Side-chain edits in a minibinder against bacterial adenylate kinase

The starting design is a 69-residue, three-helix minibinder that sits against bacterial adenylate kinase mainly through its third helix.

Target sequence: MRIVLLGAPGSGKGTQAKNLITHYGIPQISTGDALRAAVKGGTELGKKAKAAMEAGQLVANEIVIGIVEERLGEADARKGFILDGFPRNAAQADVLEGMLQRLGQPAIDKAIHLHVPDEEIVRRLLERAKIEGRVDDTEPVIRKRIEVYNAETKPLLDYYAAQGKLVTLEGVGDVDAIFASILKVLS

Starting design: QELTPAERRRELIRRKIRQAYNKYIEGFTYETLLAFMIKNGVLDPKSPNYKDDLVEIKLEWVLFQDSLQ

Folding the sequences together gives this model.
Amino acid sequence: MRIVLLGAPGSGKGTQAKNLITHYGIPQISTGDALRAAVKGGTELGKKAKAAMEAGQLVANEIVIGIVEERLGEADARKGFILDGFPRNAAQADVLEGMLQRLGQPAIDKAIHLHVPDEEIVRRLLERAKIEGRVDDTEPVIRKRIEVYNAETKPLLDYYAAQGKLVTLEGVGDVDAIFASILKVLS
Amino acid sequence: QELTPAERRRELIRRKIRQAYNKYIEGFTYETLLAFMIKNGVLDPKSPNYKDDLVEIKLEWVLFQDSLQ
């Protein structure tokens, strides 16, 4: 099972990713985690990335792409994976498709989009900010973040919809009920 | 157990990334983040830790970007 998981901050995406990891026994993969592991592990690409970082330079896209591709080719990821935070746009979705082709792996099975109405996201993020003491997470800041997310995510949703791989599910309600709806779509 | 110096440093970096994001929103780039870090004394080009700090800031910045999707 190869899944792209999509949802605004506060959509409950992270909770459902953990549920999917446990249920399928597949890894969650992100660009940042793959990059940190390559740097700490001292791979050839990790060494190049570290050198660029130490010089205050951007890590070349080819190096980052190669690091993610190496992570996707690891034994635990060859059985399937959950992508969260990557791809973030249609161009990155094309890059991902090329990675899987080069690795001889199946294409993405589904892009699962957890939809939560903007006002519910605002409510959830304000509550989180209060609980976690995030004094900088004010309502105007949160609303602007949601606006940016929606505008940037639309083309990615269209990309997967055009492939017949997008499934939009309601992310409001009981965590276990939402997870059951995800499993039904993946069955 | 109390946080190690490295763990305290990482938490400071995470907090400053979020502050820069809230300040710049649409102008939030790796370059504007580094300028913000220098201005706020988090990153110091004269520090013996400068290279290690640059690596950690970049890694935390990428993780932050992942969390935004």

Helix 3 lays Leu59 and Val62 on a patch formed by the target's Thr31, Gly32, Leu35 and Met53. The binder's Glu56 and Glu60 pair with target Arg36, and its Asp66 hydrogen bonds around target Ser30 to Gly32. Helix 1 and the following loop meet a second surface, around target Lys144 and Arg145. All the structures and binding effects here come from computation, and none has been measured.

1. Binder Arg10 to Lys gives a variant that, modelled with the target, seems no different as a binder. This helix 1 position lies near target Arg36, and lysine keeps a positive charge there, so any repulsion presumably remains. The starting design stays in place.

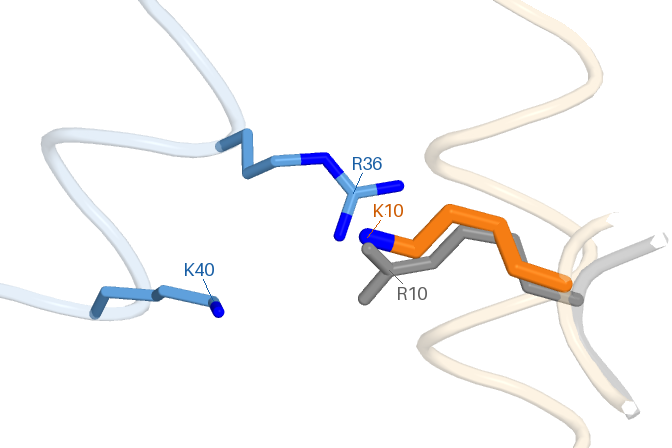
Arg10 to Lys near target Arg36 and Lys40, with the old side chain in gray, the new one in orange and target residues in blue. Dashes in these pictures mark polar contacts in a single prediction; the description keeps to bonds found in a majority of the models.

2. With binder Glu56 changed to Tyr, predicted binding falls short of the starting design. Glu56 forms a salt bridge from helix 3 to target Arg36, which a neutral ring cannot replace. That loss is a plausible cause, although the variant has no reliable modelled placement to show where the tyrosine goes.

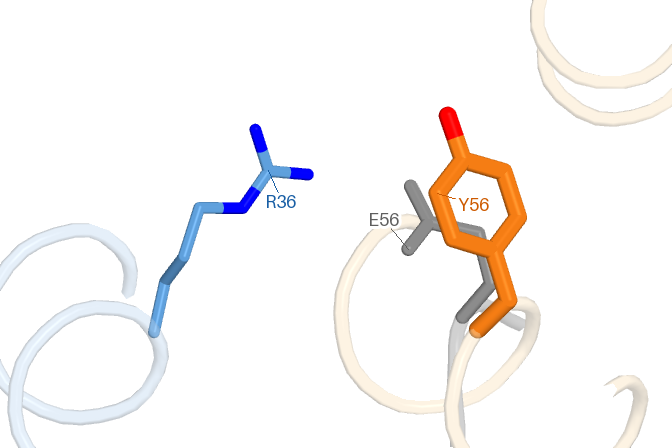
Glu56 to Tyr, shown with target Arg36.

3. Val62 to Thr, on binder helix 3, makes for an equivalent binder in the prediction. Threonine has nearly the same branched shape as valine and rests against the same target residues, Thr31, Gly32 and Leu35. The added hydroxyl appears tolerated without offering a gain, so Val62 stays.

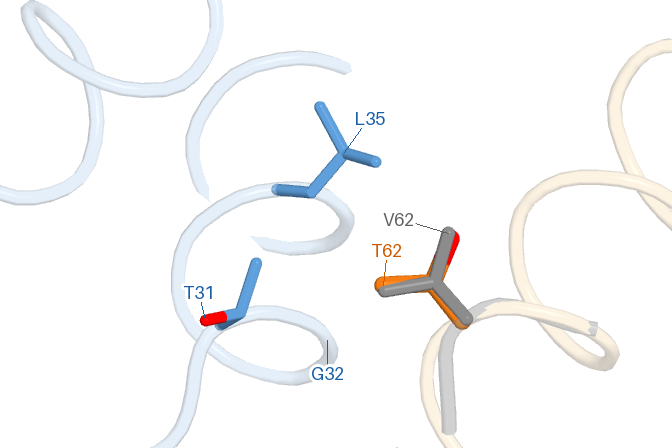
Val62 to Thr beside target Thr31, Gly32 and Leu35.

4. With binder Ser67 changed to Val, computed binding worsens. The serine, near the end of helix 3, only grazes target Pro9, and the variant's position on the target is uncertain. The contacts do not explain the result, though valine's branched side chain may fit this helix end poorly.

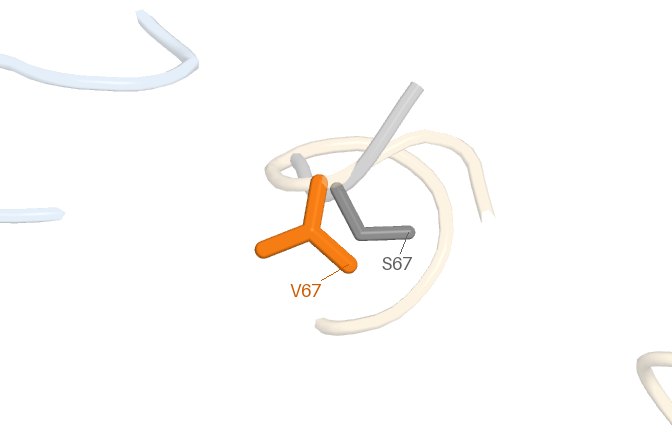
Ser67 to Val, with no target residue near enough to draw.

5. Binder Asn22 to Phe together with Leu34 to Ser gives what seems a far weaker binder when modelled. Asn22, on helix 1, hydrogen bonds to target Arg145 and the Asp136 backbone while touching Val141. Leu34, on helix 2, just brushes target Gly56. Phenylalanine cannot make those hydrogen bonds, and serine removes hydrophobic bulk that might support the binder's fold. With no dependable pose, either edit could be responsible.

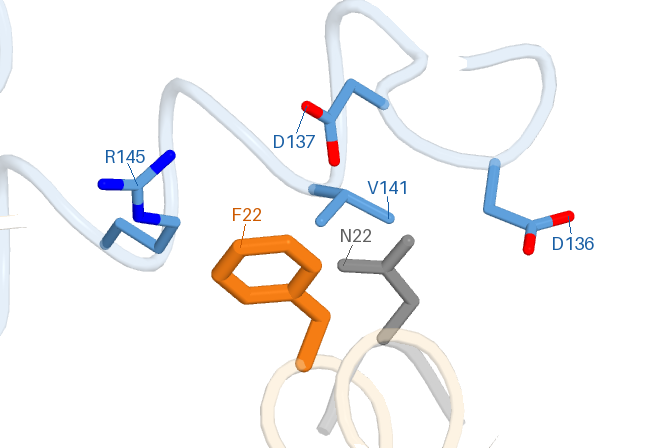
Asn22 to Phe among target Asp136, Asp137, Val141 and Arg145.

6. The binder's Asp66 to Gln variant is predicted to trail the best design so far by a wide margin. Asp66 hydrogen bonds to target Ser30 and the backbone of Thr31 and Gly32, and forms a salt bridge with Arg88. Those backbone groups begin a target helix, a natural place for a carboxylate. Losing the charge is a likely cause, though the variant cannot be placed with confidence.

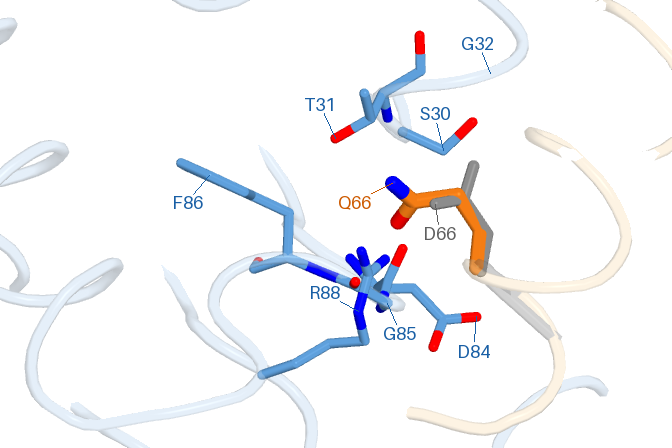
Asp66 to Gln, laid onto the earlier design's pose, with target Ser30, Thr31, Gly32 and Arg88.

7. Relative to the best design so far, binder Val62 to Leu plus Asp66 to Glu yields a comparable predicted binder. Leu62 only skims target Gly32 and Leu35. Glu66 lacks the salt bridge to target Arg88, but keeps the backbone hydrogen bonds to Thr31 and Gly32 and also bonds to the Thr31 side chain. Set beside design 6, this suggests that an acid at the helix start matters more than its exact length.

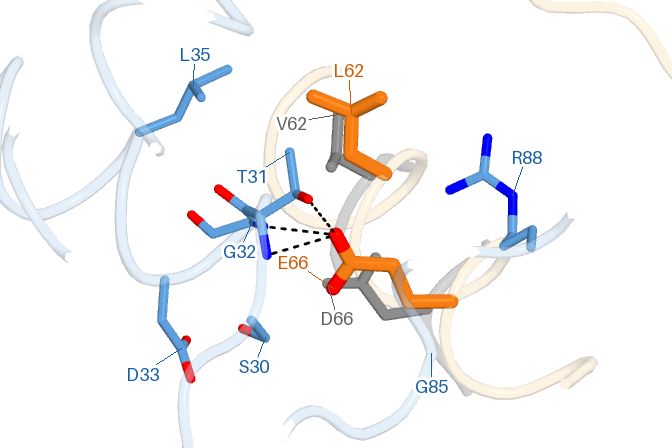
Asp66 to Glu and Val62 to Leu, with target Ser30, Thr31, Gly32, Leu35 and Arg88.

8. With binder Tyr21 to Glu and Asp66 to Leu, predicted binding worsens sharply. The first edit removes a helix 1 ring that lies against target Arg145, and the second puts a hydrocarbon where the target backbone offers hydrogen bonds. No trustworthy pose emerges. The result fits a preference for an acid at binder position 66, but the two effects cannot be separated.

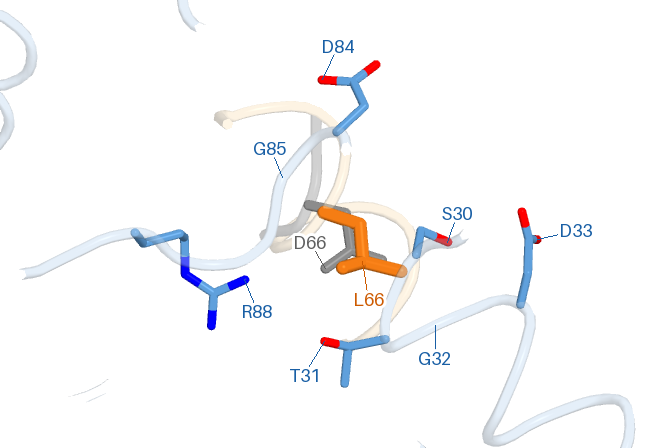
Asp66 to Leu, superimposed on the earlier design's pose, with target Ser30, Thr31, Gly32 and Arg88.

9. The binder's Leu63 to Glu variant, modelled in the complex, appears to be a stronger binder. Leucine rests on target Gly32 and Asp33. Glutamate keeps the Gly32 contact and adds a salt bridge to target Arg36, an attraction that seems to outweigh having the negative Asp33 nearby. This helix 3 edit is carried forward in the new best design so far.

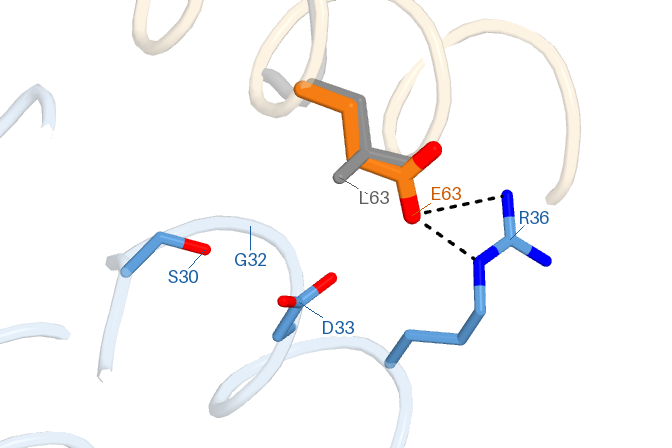
Leu63 to Glu beside target Gly32, Asp33 and Arg36.

10. Binder Glu26 to Val with Leu59 to Met underperforms the best design so far in computed binding. Glu26, in the loop after helix 1, lies against target Lys144, which valine hardly reaches. Met59 keeps leucine's contacts with target Leu35, Arg36 and Met53 and adds Val39. Removing an acid beside a lysine may be the cost, but neither edit is tested alone.

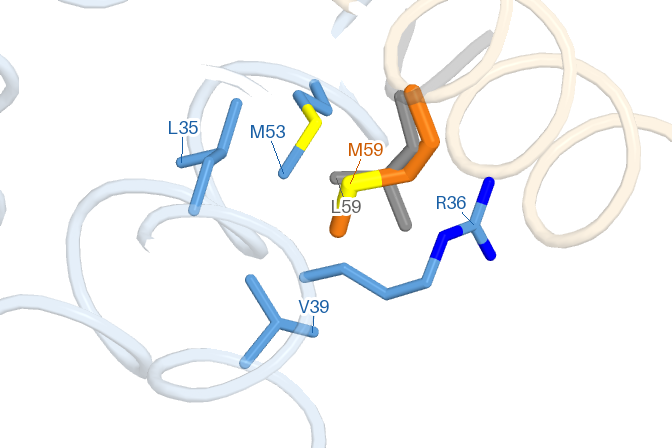
Leu59 to Met with target Leu35, Arg36, Val39 and Met53.

11. Binder Lys16 to Phe and Asn49 to Leu make a design expected to bind about as well as the best so far. Neither position, on helices 1 and 3 respectively, holds a lasting target contact before or after, so the added hydrophobic surface apparently finds no partner. Binder Asp66 stops resting against target Thr31, at no evident cost. Neither edit is kept.

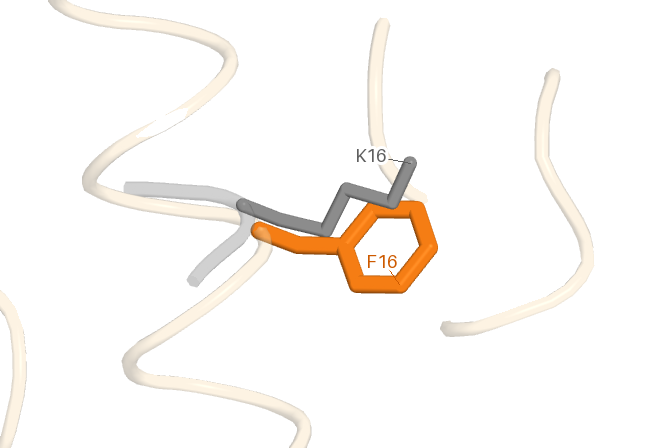
Lys16 to Phe, with no target residue within drawing range.

12. With binder Arg10 to Lys and Lys58 to Asn, modelled binding improves. Lys10 still sits near target Arg36. Asn58, on helix 3, retains the contact with target Met53 and adds a hydrogen bond to the Gln57 backbone. Nearby, binder Tyr30, Leu34 and Leu54 gain packing against target Gln57, Gly56 and Glu54, respectively. Arg10 to Lys alone is neutral in design 1, which points to Asn58, although that comparison uses an earlier background. Both edits are carried forward.

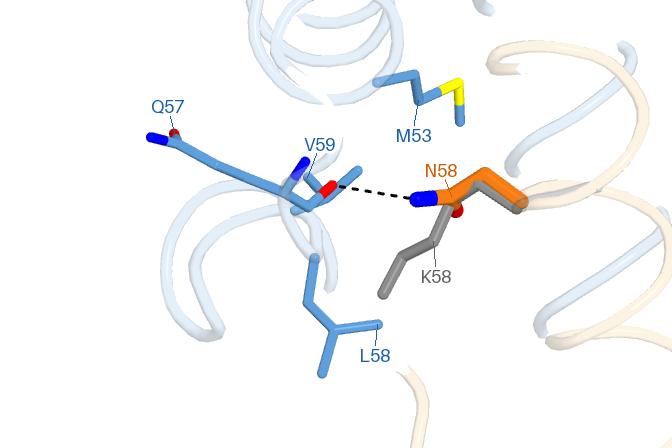
Lys58 to Asn with target Met53, Gln57, Leu58 and Val59.

13. Binder Tyr21 to Asp with Leu59 to Trp looks like a much weaker binder in the model. Asp21 trades packing on target Arg145 for a salt bridge, while Trp59 gains target Val39 and loses Leu35. Binder Glu56 and Glu60 also lose their salt bridges to target Arg36. The bulky ring may disturb that arginine, though the loss of Tyr21 could contribute too.

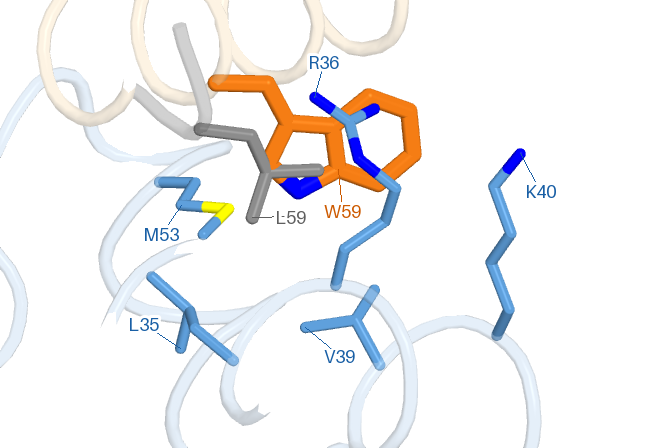
Leu59 to Trp among target Leu35, Arg36, Val39 and Met53.

14. For binder Leu54 to Val plus Gln69 to Ile, predicted binding parallels the best design so far. Val54 still touches target Glu54 but no longer Gly56. At the binder's C terminus, Ile69 gives up target Gly85 and Tyr149 while staying against Arg88, and binder Asp66 picks up Gly85. Residue 69 hydrogen bonds to target Gly7 and Lys13 through its backbone in both designs, which may explain the tolerance. Neither edit is kept.

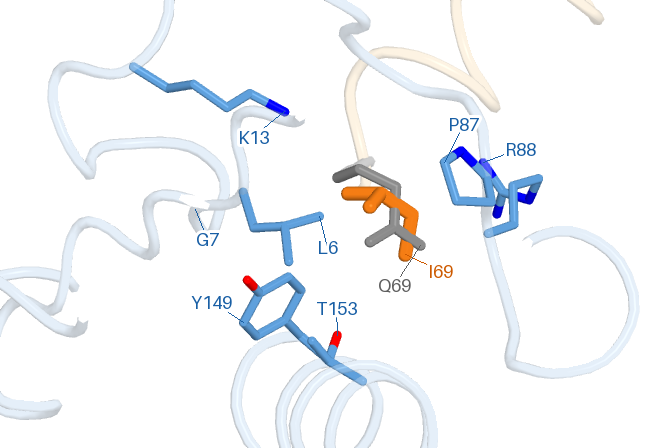
Gln69 to Ile with target Gly7, Lys13, Arg88 and Tyr149.

15. Compared with the best design so far, binder Leu59 to Tyr and Asp66 to His make a far poorer predicted binder. Tyr59 adds target Val39 to leucine's contacts. His66 hydrogen bonds to the backbone of target Gly85 instead of Gly32, where binder Glu63 now bonds while losing its salt bridge to target Arg36. Binder Asn22 loses its bond to target Asp136, and Val62 leaves target Gly32. The two rings together seem to unsettle the wider interface.

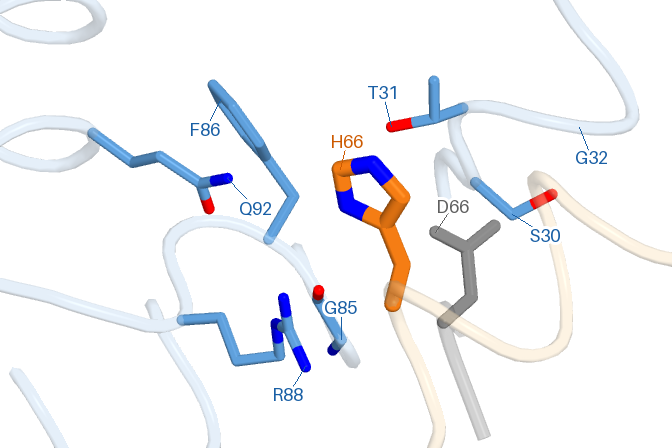
Asp66 to His near target Thr31, Gly32, Gly85 and Phe86.

16. With binder Val62 to Thr, now on the background carrying Lys10, Asn58 and Glu63, computed binding holds. Threonine again covers target Thr31, Gly32 and Leu35 just as valine does, suggesting that shape counts for more here than strict hydrophobicity. Val62 remains.

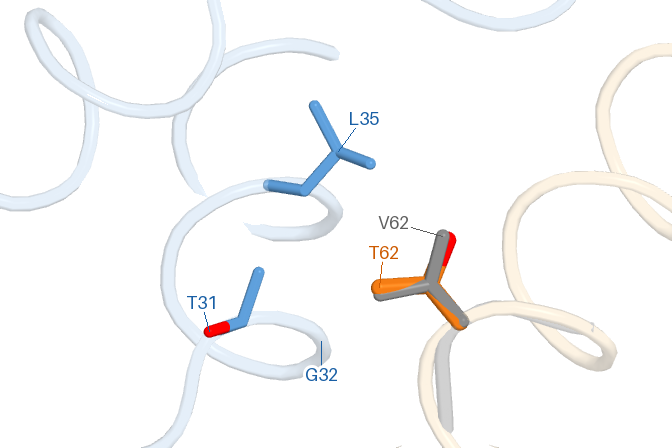
Val62 to Thr, drawn with target Thr31, Gly32 and Leu35.

17. The binder's Leu59 to Asn variant, modelled on the target, is seemingly a far weaker binder. Asparagine touches target Arg36 but loses Leu35 and Met53. The salt bridges from binder Glu56 to target Arg36 and from binder Glu26 to target Lys144 disappear as well. As a single edit, this is the clearest sign that hydrophobic packing here helps seat the binder.

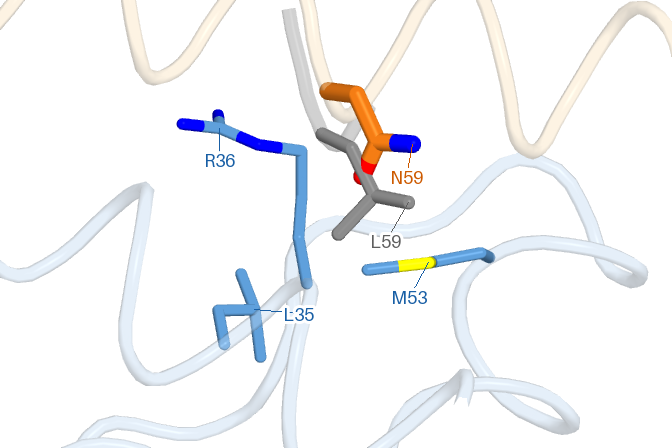
Leu59 to Asn with target Leu35, Arg36 and Met53.

18. Binder Leu54 to Tyr with Val62 to Arg lags the best design so far in predicted binding. Tyr54 still meets target Glu54 and Gly56, and Arg62 still meets target Thr31, Gly32 and Leu35, so the contacts give no clear reason. A long, positive side chain may suit the start of that target helix poorly, but the tyrosine cannot be ruled out.

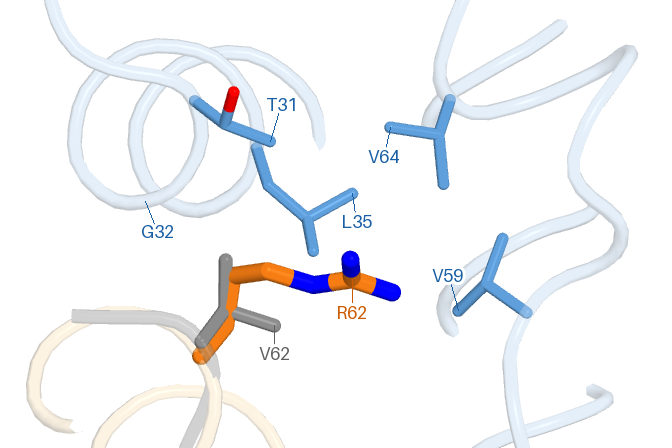
Val62 to Arg among target Thr31, Gly32, Leu35, Val59 and Val64.

The best design overall is design 12, which carries Arg10 to Lys, Lys58 to Asn and Leu63 to Glu. It is predicted to bind far better than the start, and its interface is modelled with confidence.

Final design: QELTPAERRKELIRRKIRQAYNKYIEGFTYETLLAFMIKNGVLDPKSPNYKDDLVEINLEWVEFQDSLQ

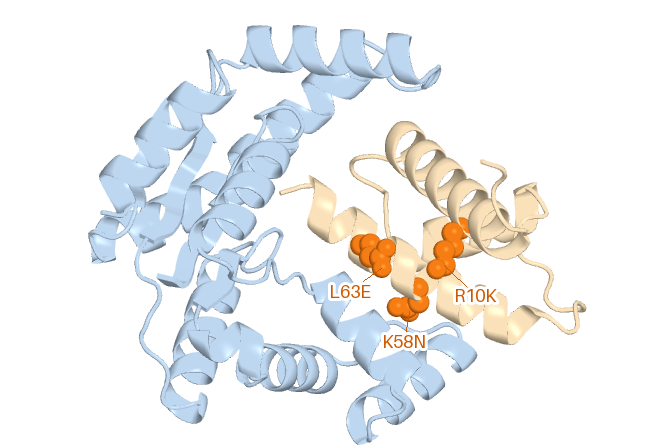
The whole final complex, with the target in pale blue, the binder in pale orange and the side chains that differ from the start as orange spheres.

The predictions favor a binder whose third helix combines compact packing with well-placed acids. Binder position 59 does best as leucine against target Leu35 and Met53, and position 62 suits a small branched residue, valine or threonine. Glutamates at binder positions 56, 60 and 63 surround target Arg36. Binder position 66 favors aspartate, or apparently glutamate, facing the backbone of target Thr31 and Gly32, while asparagine at 58 seems useful for reaching the target's Gln57 backbone. On the second surface, the best design retains Tyr21, Asn22 and Glu26 against target Arg145, Asp136 and Lys144, though these binder positions are only ever edited alongside others.

The predictions argue against removing the charge at binder position 56 or 66, placing a small polar residue at 59, or putting valine at 67. Aromatic rings at 59 and arginine at 62 also look risky, on the evidence of paired edits. Extra hydrophobic residues away from the interface bring no predicted benefit.